Researcher: This site on chorismate lyase from Cyanobacteriota mixes oily, aromatic surface with polar and charged side chains. How does a minibinder cover the first while satisfying the second?

The target sequence is MYALSLSPVEAIAYLGRFFSILPWAEPLPRDLRCPDWIAIHSQGLAEEPAARSHQLQVLAAFGFDSDTFPAGAIQGQAHLLAVHTYRQPVQFARDRPRHGCPLGDRRFPVRALIFGKAHFLTEPLYDILPTALNPWWPLPTHLQAALEPSPRSRSFGSPWP

The starting binder, our parent, is SAKTKEEQEQEIDELVVALNEYMAEYKKKHPEVKPELFNLTLLQKKQLVGIGLYMAGPNATFEETAEAVKEVVTAYLNS

Predicted structure:
């Protein structure tokens, strides 16, 4: 099972199902399977005050009313359904509310991760600071054991079908 | 300088007002859209606002952010 490290807003947005399409330009793990469950690891808030404030505002709008955020934690699991390739800019633009990416000087084709179901853990696994520069990392067995099958978590009641 | 929590909450509330106005206008212009799609809770409206805030980014004006929110609402109503 793999973990994926994301920014705080991304982690909450994909676990809360506000976004379901994650553009991904970097190499994927060679043994990554679809469909499969992925542990979602959140990084800490931005250090720059305006960026940090914006992250907190977005999280508050999502229903995450807190002045703090963990430095590094596994927040939940997301079901990776497929890896999709956008070949036409119009189709990628049409899906912008599901991926949140600017459309500017983006080169096609664009590869994206398609997520389905997602669950927050009842309690995050705190103090998880991976050492690799790769955002993808194999989840250690002791952390897999801490991810109980189908944990109950807070639902945000996403408006998307 | 960073916005206060109170300023951020007021901005979210103003963006919800803009969302409500846009949805009302859209409903009048698009009778083919299922009426139940317009029955969002306040939390669901704030979630759509949050998507718009993220899309617009930290340096966007209110007007730029409101346009992003309208884009999100349009996509939702056509889902």
């Amino acid at each position: 099972m793999y973990a994926l490290s994301l920014s705080p807003v991304e982690a909450i947005a994909y676990l809360g199902r506000f976004f379901s399409i994650l553009p991904w330009a970097e190499p994927l793990p060679r043994d990554l399977r679809c469909p499969d469950w992925i542990a979602i690891h959140s990084q800490g808030l931005a250090e720059e005050p305006a960026a940090r404030s914006h992250q907190l505002q977005v999280l508050a709008a999502f229903g995450f009313d807190s002045d703090t955020f963990p430095a590094g934690a596994i927040q939940g699991q997301a079901h990776l359904l497929a890896v999709h390739t956008y070949r036409q800019p119009v189709q990628f633009a049409r899906d912008r509310p599901r991926h949140g990416c600017p459309l500017g000087d983006r080169r096609f084709p664009v590869r994206a991760l398609i997520f389905g179901k997602a669950h927050f853990l009842t309690e995050p696994l705190y103090d998880i600071l991976p050492t690799a520069l790769n955002p993808w990392w194999p989840l250690p067995t002791h952390l897999q054991a801490a991810l109980e099958p189908s944990p109950r978590s807070r639902s945000f009641g996403s408006p998307w079908p | 300088s960073a916005k206060t929590k109170e300023e951020q909450e007021q901005e979210i509330d103003e963006l919800v007002v803009a969302l409500n106005e846009y949805m009302a206008e859209y409903k009048k212009k698009h009778p083919e859209v299922k009426p139940e799609l317009f029955n969002l809770t306040l939390l669901q409206k704030k979630q759509l606002v949050g998507i718009g805030l993220y899309m617009a980014g930290p340096n966007a004006t209110f007007e730029e952010t409101a346009e992003a929110v309208k884009e999100v609402v349009t996509a939702y109503l056509n889902s």

Modeller: The binder's first helix lies against target Ser53, Gln57 and Ala61, its second covers target Phe18 and Phe19, and its third reaches target Arg96 and Trp160. All structures and effects here are computed, with no experimental confirmation.

Researcher: Is the mutant with glutamine in place of Leu43, in the binder's second helix, predicted to bind better?

Modeller: No, it is predicted to be comparable. The leucine only grazes target Phe62, Gly63 and Phe156, and glutamine finds no lasting partner, so there was probably little burial to lose.

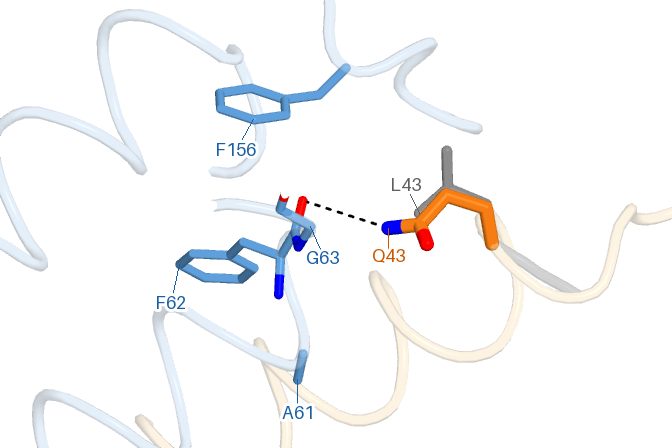
Glutamine in place of Leu43 near target Phe62 and Phe156, with the old side chain gray, the new one orange and target residues blue. Each close-up shows one of several predicted models, with close polar atoms joined by dashes; the text follows the consensus of the predictions, so the two can differ.

Researcher: Do leucine in place of Lys3 and phenylalanine in place of Ile51 cost us any binding?

Modeller: Yes, the prediction is weaker binding. Near the binder's N-terminus, position 3 loses its backbone hydrogen bond to target Ser53. In the second helix, Phe51 keeps target Phe18 and Phe19 but trades Phe62 for Trp160. The ring may fit this aromatic cluster less well, though either substitution could be responsible.

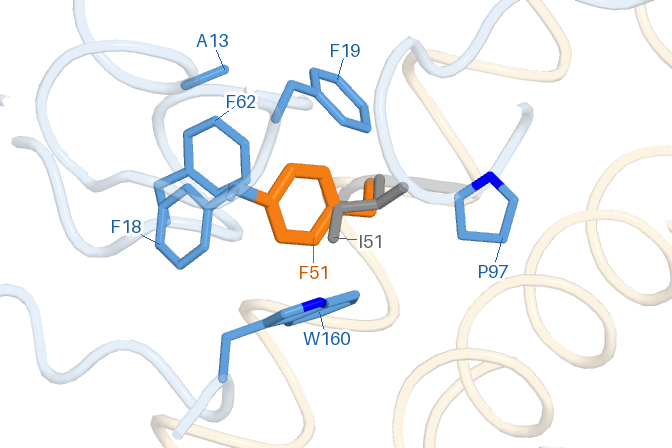
Phenylalanine in place of Ile51, among target Phe18, Phe19, Phe62 and Trp160.

Researcher: Suppose we had arginine in place of both Gln8 and Gln47. What would happen?

Modeller: Probably little change in predicted binding. In the first helix, Arg8 gives up hydrogen bonds to target Ser53 but gains packing on Leu56 and a salt bridge to Asp67. In the second, Arg47 keeps the hydrogen bond to target Phe156's backbone and shifts from Phe62 toward Pro159. Gains and losses may cancel.

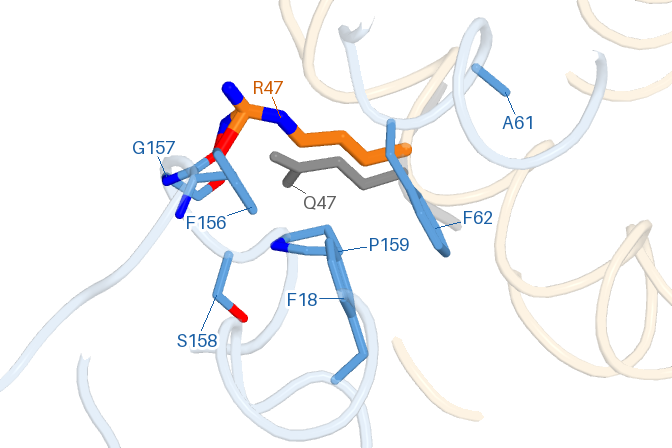
Arginine in place of Gln47, near target Phe18, Phe156 and Pro159.

Researcher: Does serine in place of both Ala2 and Lys46 make a better binder?

Modeller: No, the two are predicted to be alike. Position 2 loses only glancing contact. In the second helix, Ser46 replaces the lysine's packing on target Ala61 with a hydrogen bond to that residue's backbone, apparently an even exchange.

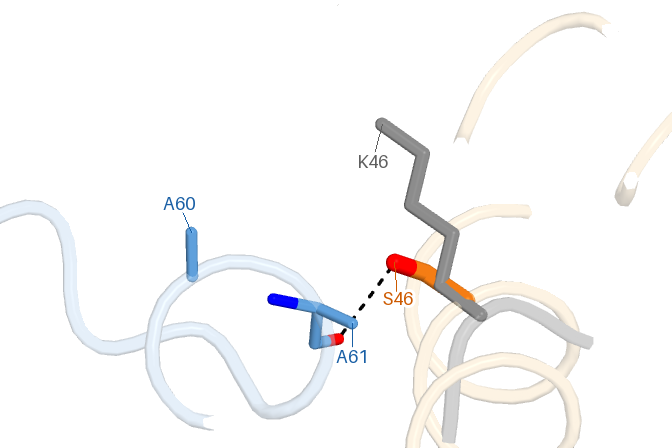
Serine in place of Lys46, beside target Ala60 and Ala61.

Researcher: Is there a price for valine in place of Ile12 with aspartate in place of Leu43?

Modeller: No, modelled binding holds. Ile12, in the first helix, rests on target Gln57 and Ala61, while the shorter valine just brushes Gln57, so that packing seems partly dispensable. Asp43, like glutamine there, makes no steady contact.

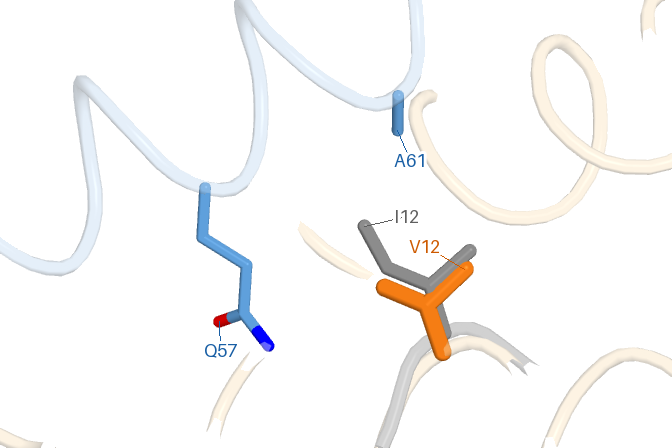
Valine in place of Ile12, near target Gln57 and Ala61.

Researcher: What would follow from lysine in place of Ile12 and valine in place of Leu53?

Modeller: Binding is expected to weaken. Lys12 keeps target Ala61 but leaves Gln57. Binder Val53, in the second helix, keeps its backbone hydrogen bond to target His54 but moves from Gln57 to Val58. Binder Gln8 also loses its backbone bond to Gln57. Loosening around that target residue may be the cause, but I cannot separate the substitutions.

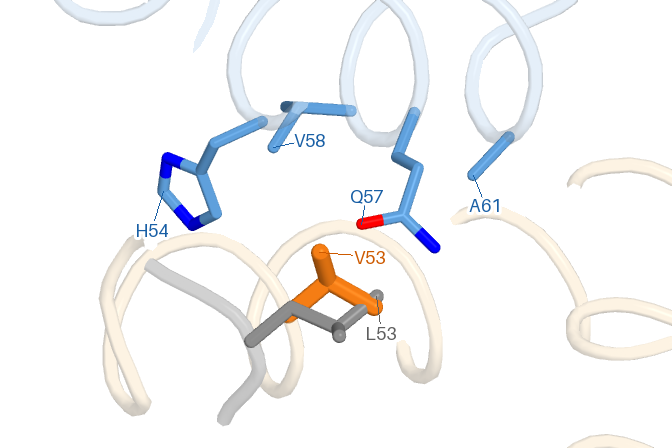
Valine in place of Leu53, near target His54, Gln57 and Val58.

Researcher: Is leucine in place of Ile12, alone, predicted to be better?

Modeller: No, it comes out about level. Leucine covers the same target Gln57 and Ala61, suggesting that the side chain's exact branching matters little here.

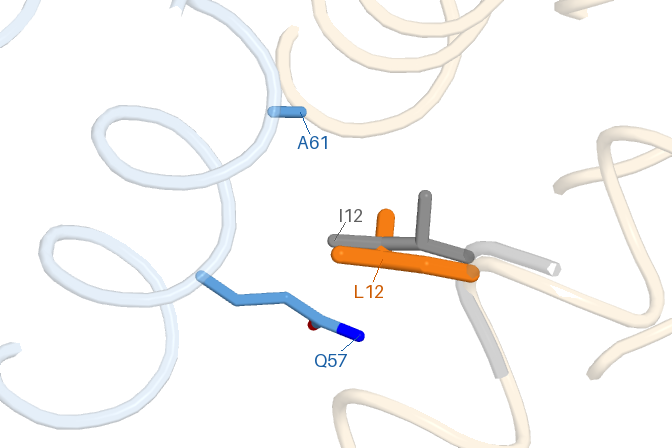
Leucine in place of Ile12, against target Gln57 and Ala61.

Researcher: Do we lose binding with leucine in place of Ile12 plus glutamate in place of Lys5?

Modeller: No loss is predicted. Leu12 packs as before, while the charge reversal in the first helix removes salt bridges to target Asp65 and Asp67. Such pairs often contribute little when water competes for them, which may apply here.

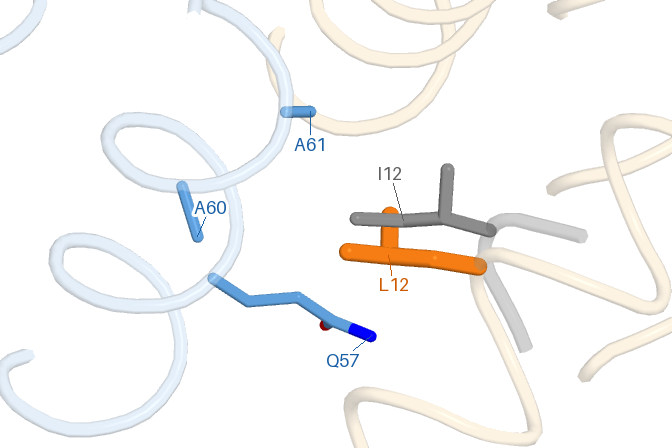
Leucine in place of Ile12, with target Gln57, Ala60 and Ala61.

Researcher: Suppose we had arginine in place of Pro58 and glutamine in place of Ala75?

Modeller: Predicted binding falls sharply, and the binder adopts a different pose. Pro58, in the loop after the second helix, lay on target His54. Arg58 instead pairs with target Glu10, hydrogen-bonds to Pro23's backbone and sits near the like-charged Arg106. In the third helix, Gln75 loses the alanine's packing on target Pro97 and only skims Arg96. Either long polar side chain might disrupt the original fit.

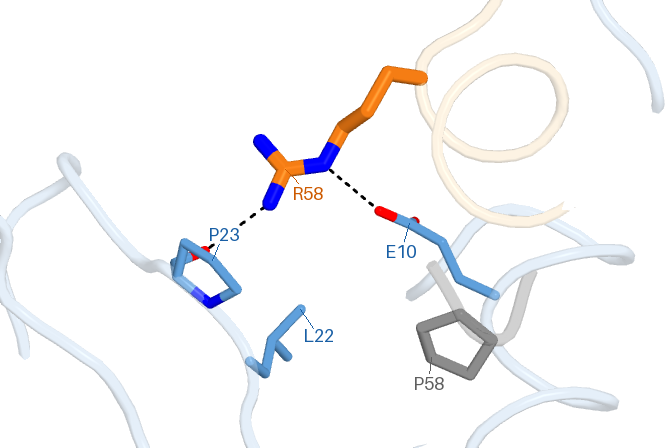
Arginine in place of Pro58 near target Glu10, Leu22 and Pro23, with the old binder laid onto the new pose.

Researcher: Are serine in place of Thr41 and glutamine in place of Ser79 an improvement?

Modeller: No, the prediction is much the same. Loop position 41 has no steady target contact either way. At the binder's C-terminus, Gln79 keeps target Pro161 and releases Trp160, apparently a minor contact.

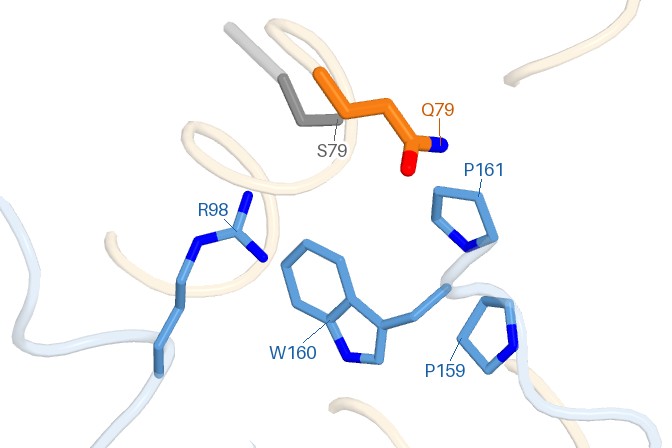
Glutamine in place of Ser79, near target Trp160 and Pro161.

Researcher: Does arginine in place of Gln8 cost anything alongside alanine in place of Gly52?

Modeller: No, it gains predicted binding, and this mutant becomes the parent. Arg8 again exchanges hydrogen bonds to target Ser53 for packing on Leu56 and a salt bridge to Asp67, while holding Gln57. Ala52 has no steady target contact, but may stiffen the second helix, since alanine favors helices more than glycine does. Arg8 brought no gain alongside Arg47, so the credit stays with the pair.

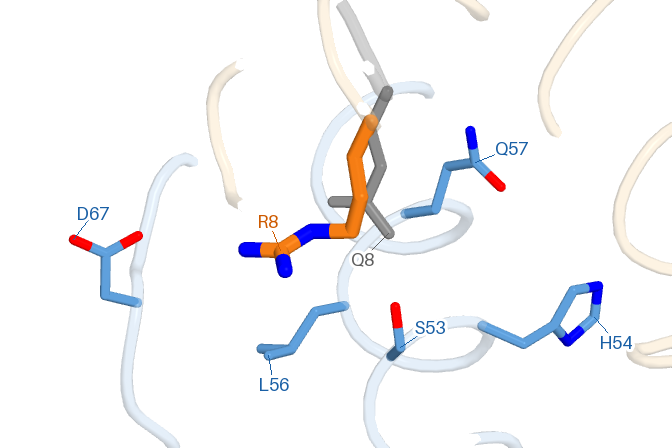
Arginine in place of Gln8, near target Ser53, Leu56, Gln57 and Asp67.

Researcher: On this parent, what would lysine in place of Glu11 and valine in place of Tyr76 do?

Modeller: Little, by the prediction. In the first helix, Lys11 packs on target Gln57 where glutamate hydrogen-bonded to it. In the third, Val76 loses the tyrosine's contacts with target Pro159, Trp160 and Pro161. New first-helix contacts may compensate, but it is unclear why losing the ring is tolerated.

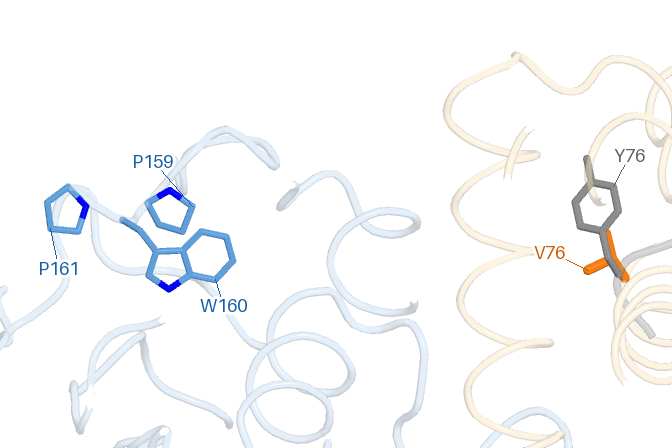
Valine in place of Tyr76, near target Pro159, Trp160 and Pro161.

Researcher: Is serine in place of Thr65, in the binder's third helix, predicted to bind better?

Modeller: No, about equally. Neither side chain engages the target, so removing a methyl group probably matters little to the interface.

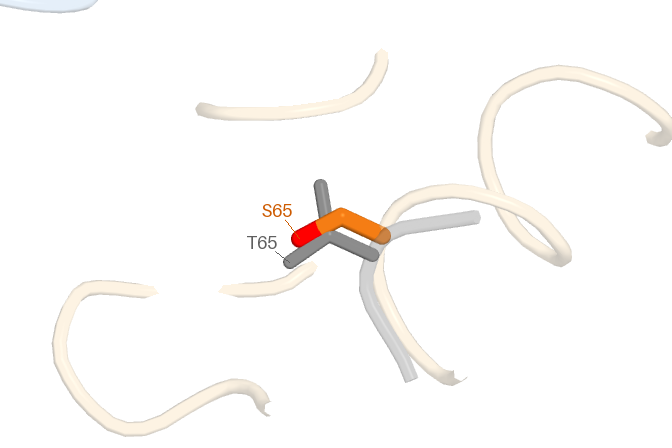
Serine in place of Thr65, with no target residue close enough to be drawn.

Researcher: Do phenylalanine in place of Lys5 and tryptophan in place of Tyr54 cost us binding?

Modeller: No, computed binding is maintained. Phe5 loses the salt bridge to target Asp65 and hardly meets Asp67. In the second helix, Trp54 keeps the tyrosine's contacts with target Val9, Phe19, Val58 and Gly100 and adds His54, with no net benefit for the pair.

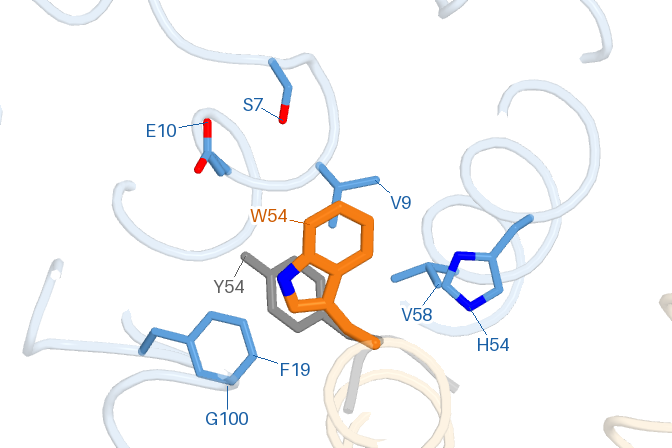
Tryptophan in place of Tyr54, among target Val9, Phe19, His54, Val58 and Gly100.

Researcher: And what would happen with valine in place of Tyr54?

Modeller: Predicted binding improves, and this mutant becomes the parent. Valine keeps target Phe19 and Val58 and gives up Val9 and Gly100. Meanwhile binder Leu53 gains target Val58, and binder Arg8 and Glu9 hydrogen-bond to target Ser66, although contacts with target Phe62 are lost. I infer that a compact side chain lets the helices settle differently, which matters more than a ring's reach.

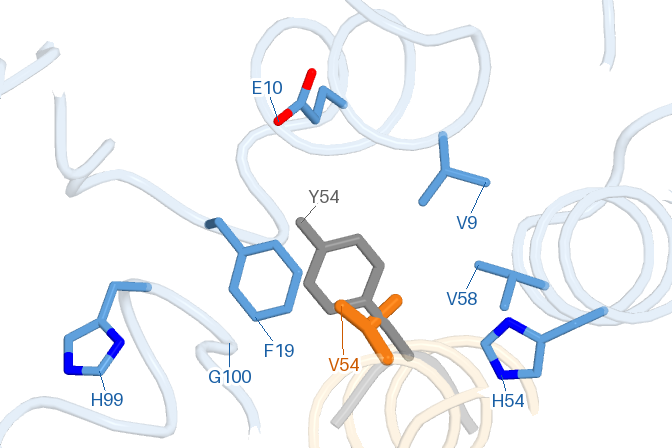
Valine in place of Tyr54, near target Val9, Phe19, Val58 and Gly100.

Researcher: Do glycine in place of Ala2 and glutamate in place of Pro58 improve on that parent?

Modeller: No, they are predicted to match it. Gly2 loosens the contact with target Pro49. Glu58 still lies on target His54 and adds Ala51, though it approaches the like-charged Glu48. Proline itself therefore seems unnecessary there.

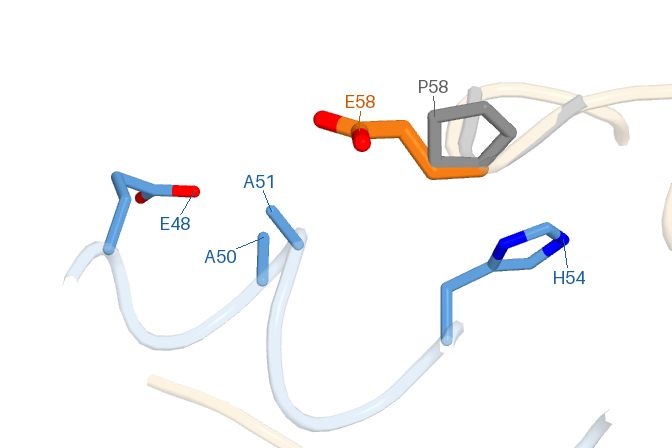
Glutamate in place of Pro58, near target Glu48, Ala51 and His54.

Researcher: Is any binding lost with lysine in place of Glu9, in the first helix?

Modeller: No, it is expected to hold. Lys9 has no steady partner. The hydrogen bonds from binder positions 8 and 9 to target Ser66 disappear, as does binder Lys5's salt bridge to target Asp67, so those Ser66 bonds are unlikely to explain the gain from Val54.

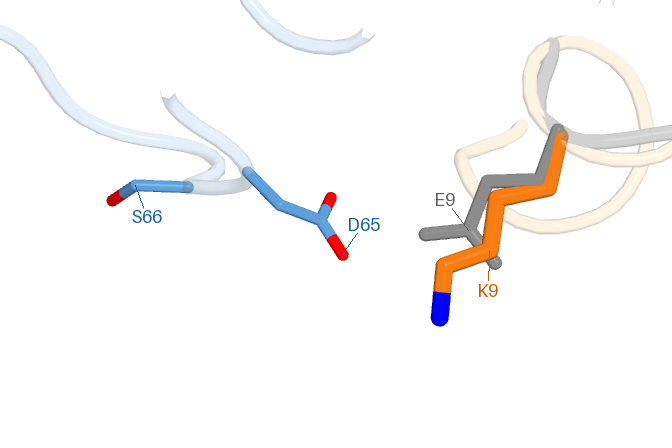
Lysine in place of Glu9, near target Asp65 and Ser66.

Researcher: Which design is best overall?

Modeller: The one carrying Arg8, Ala52 and Val54. It is predicted to bind far better than the start, with a confidently modelled interface.

Its sequence is SAKTKEEREQEIDELVVALNEYMAEYKKKHPEVKPELFNLTLLQKKQLVGIALVMAGPNATFEETAEAVKEVVTAYLNS

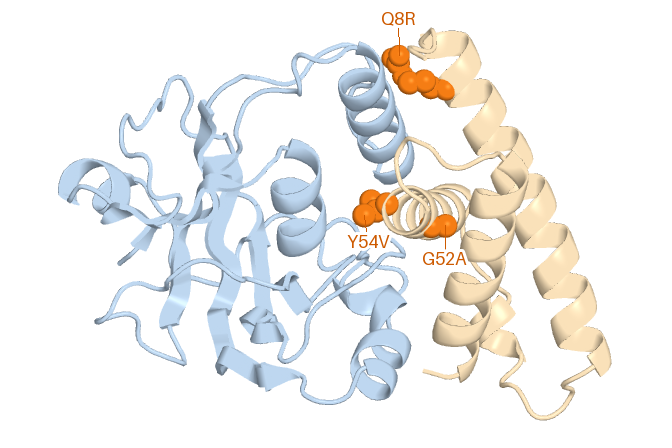
The whole final complex, with the target pale blue, the binder pale orange and side chains that differ from the start as orange spheres.

Researcher: So what does this target want from a binder?

Modeller: The predictions favor an aliphatic second helix: binder Ile51 against target Phe18, Phe19 and Trp160, Leu53 against Gln57 and Val58, and a compact valine at 54 against Phe19 and Val58. They favor arginine at binder position 8, lying along target Leu56 and Gln57, together with helix-forming alanine at 52. A nonpolar residue at 12 suits target Ala61, and the small Ala75 fits against target Pro97. Binder positions 5, 9 and 43 tolerate very different chemistry.

The combinations they disfavor are Phe51 with Leu3, Lys12 with Val53, and above all Arg58 with Gln75. Extra ring bulk at binder position 54 shows no predicted advantage.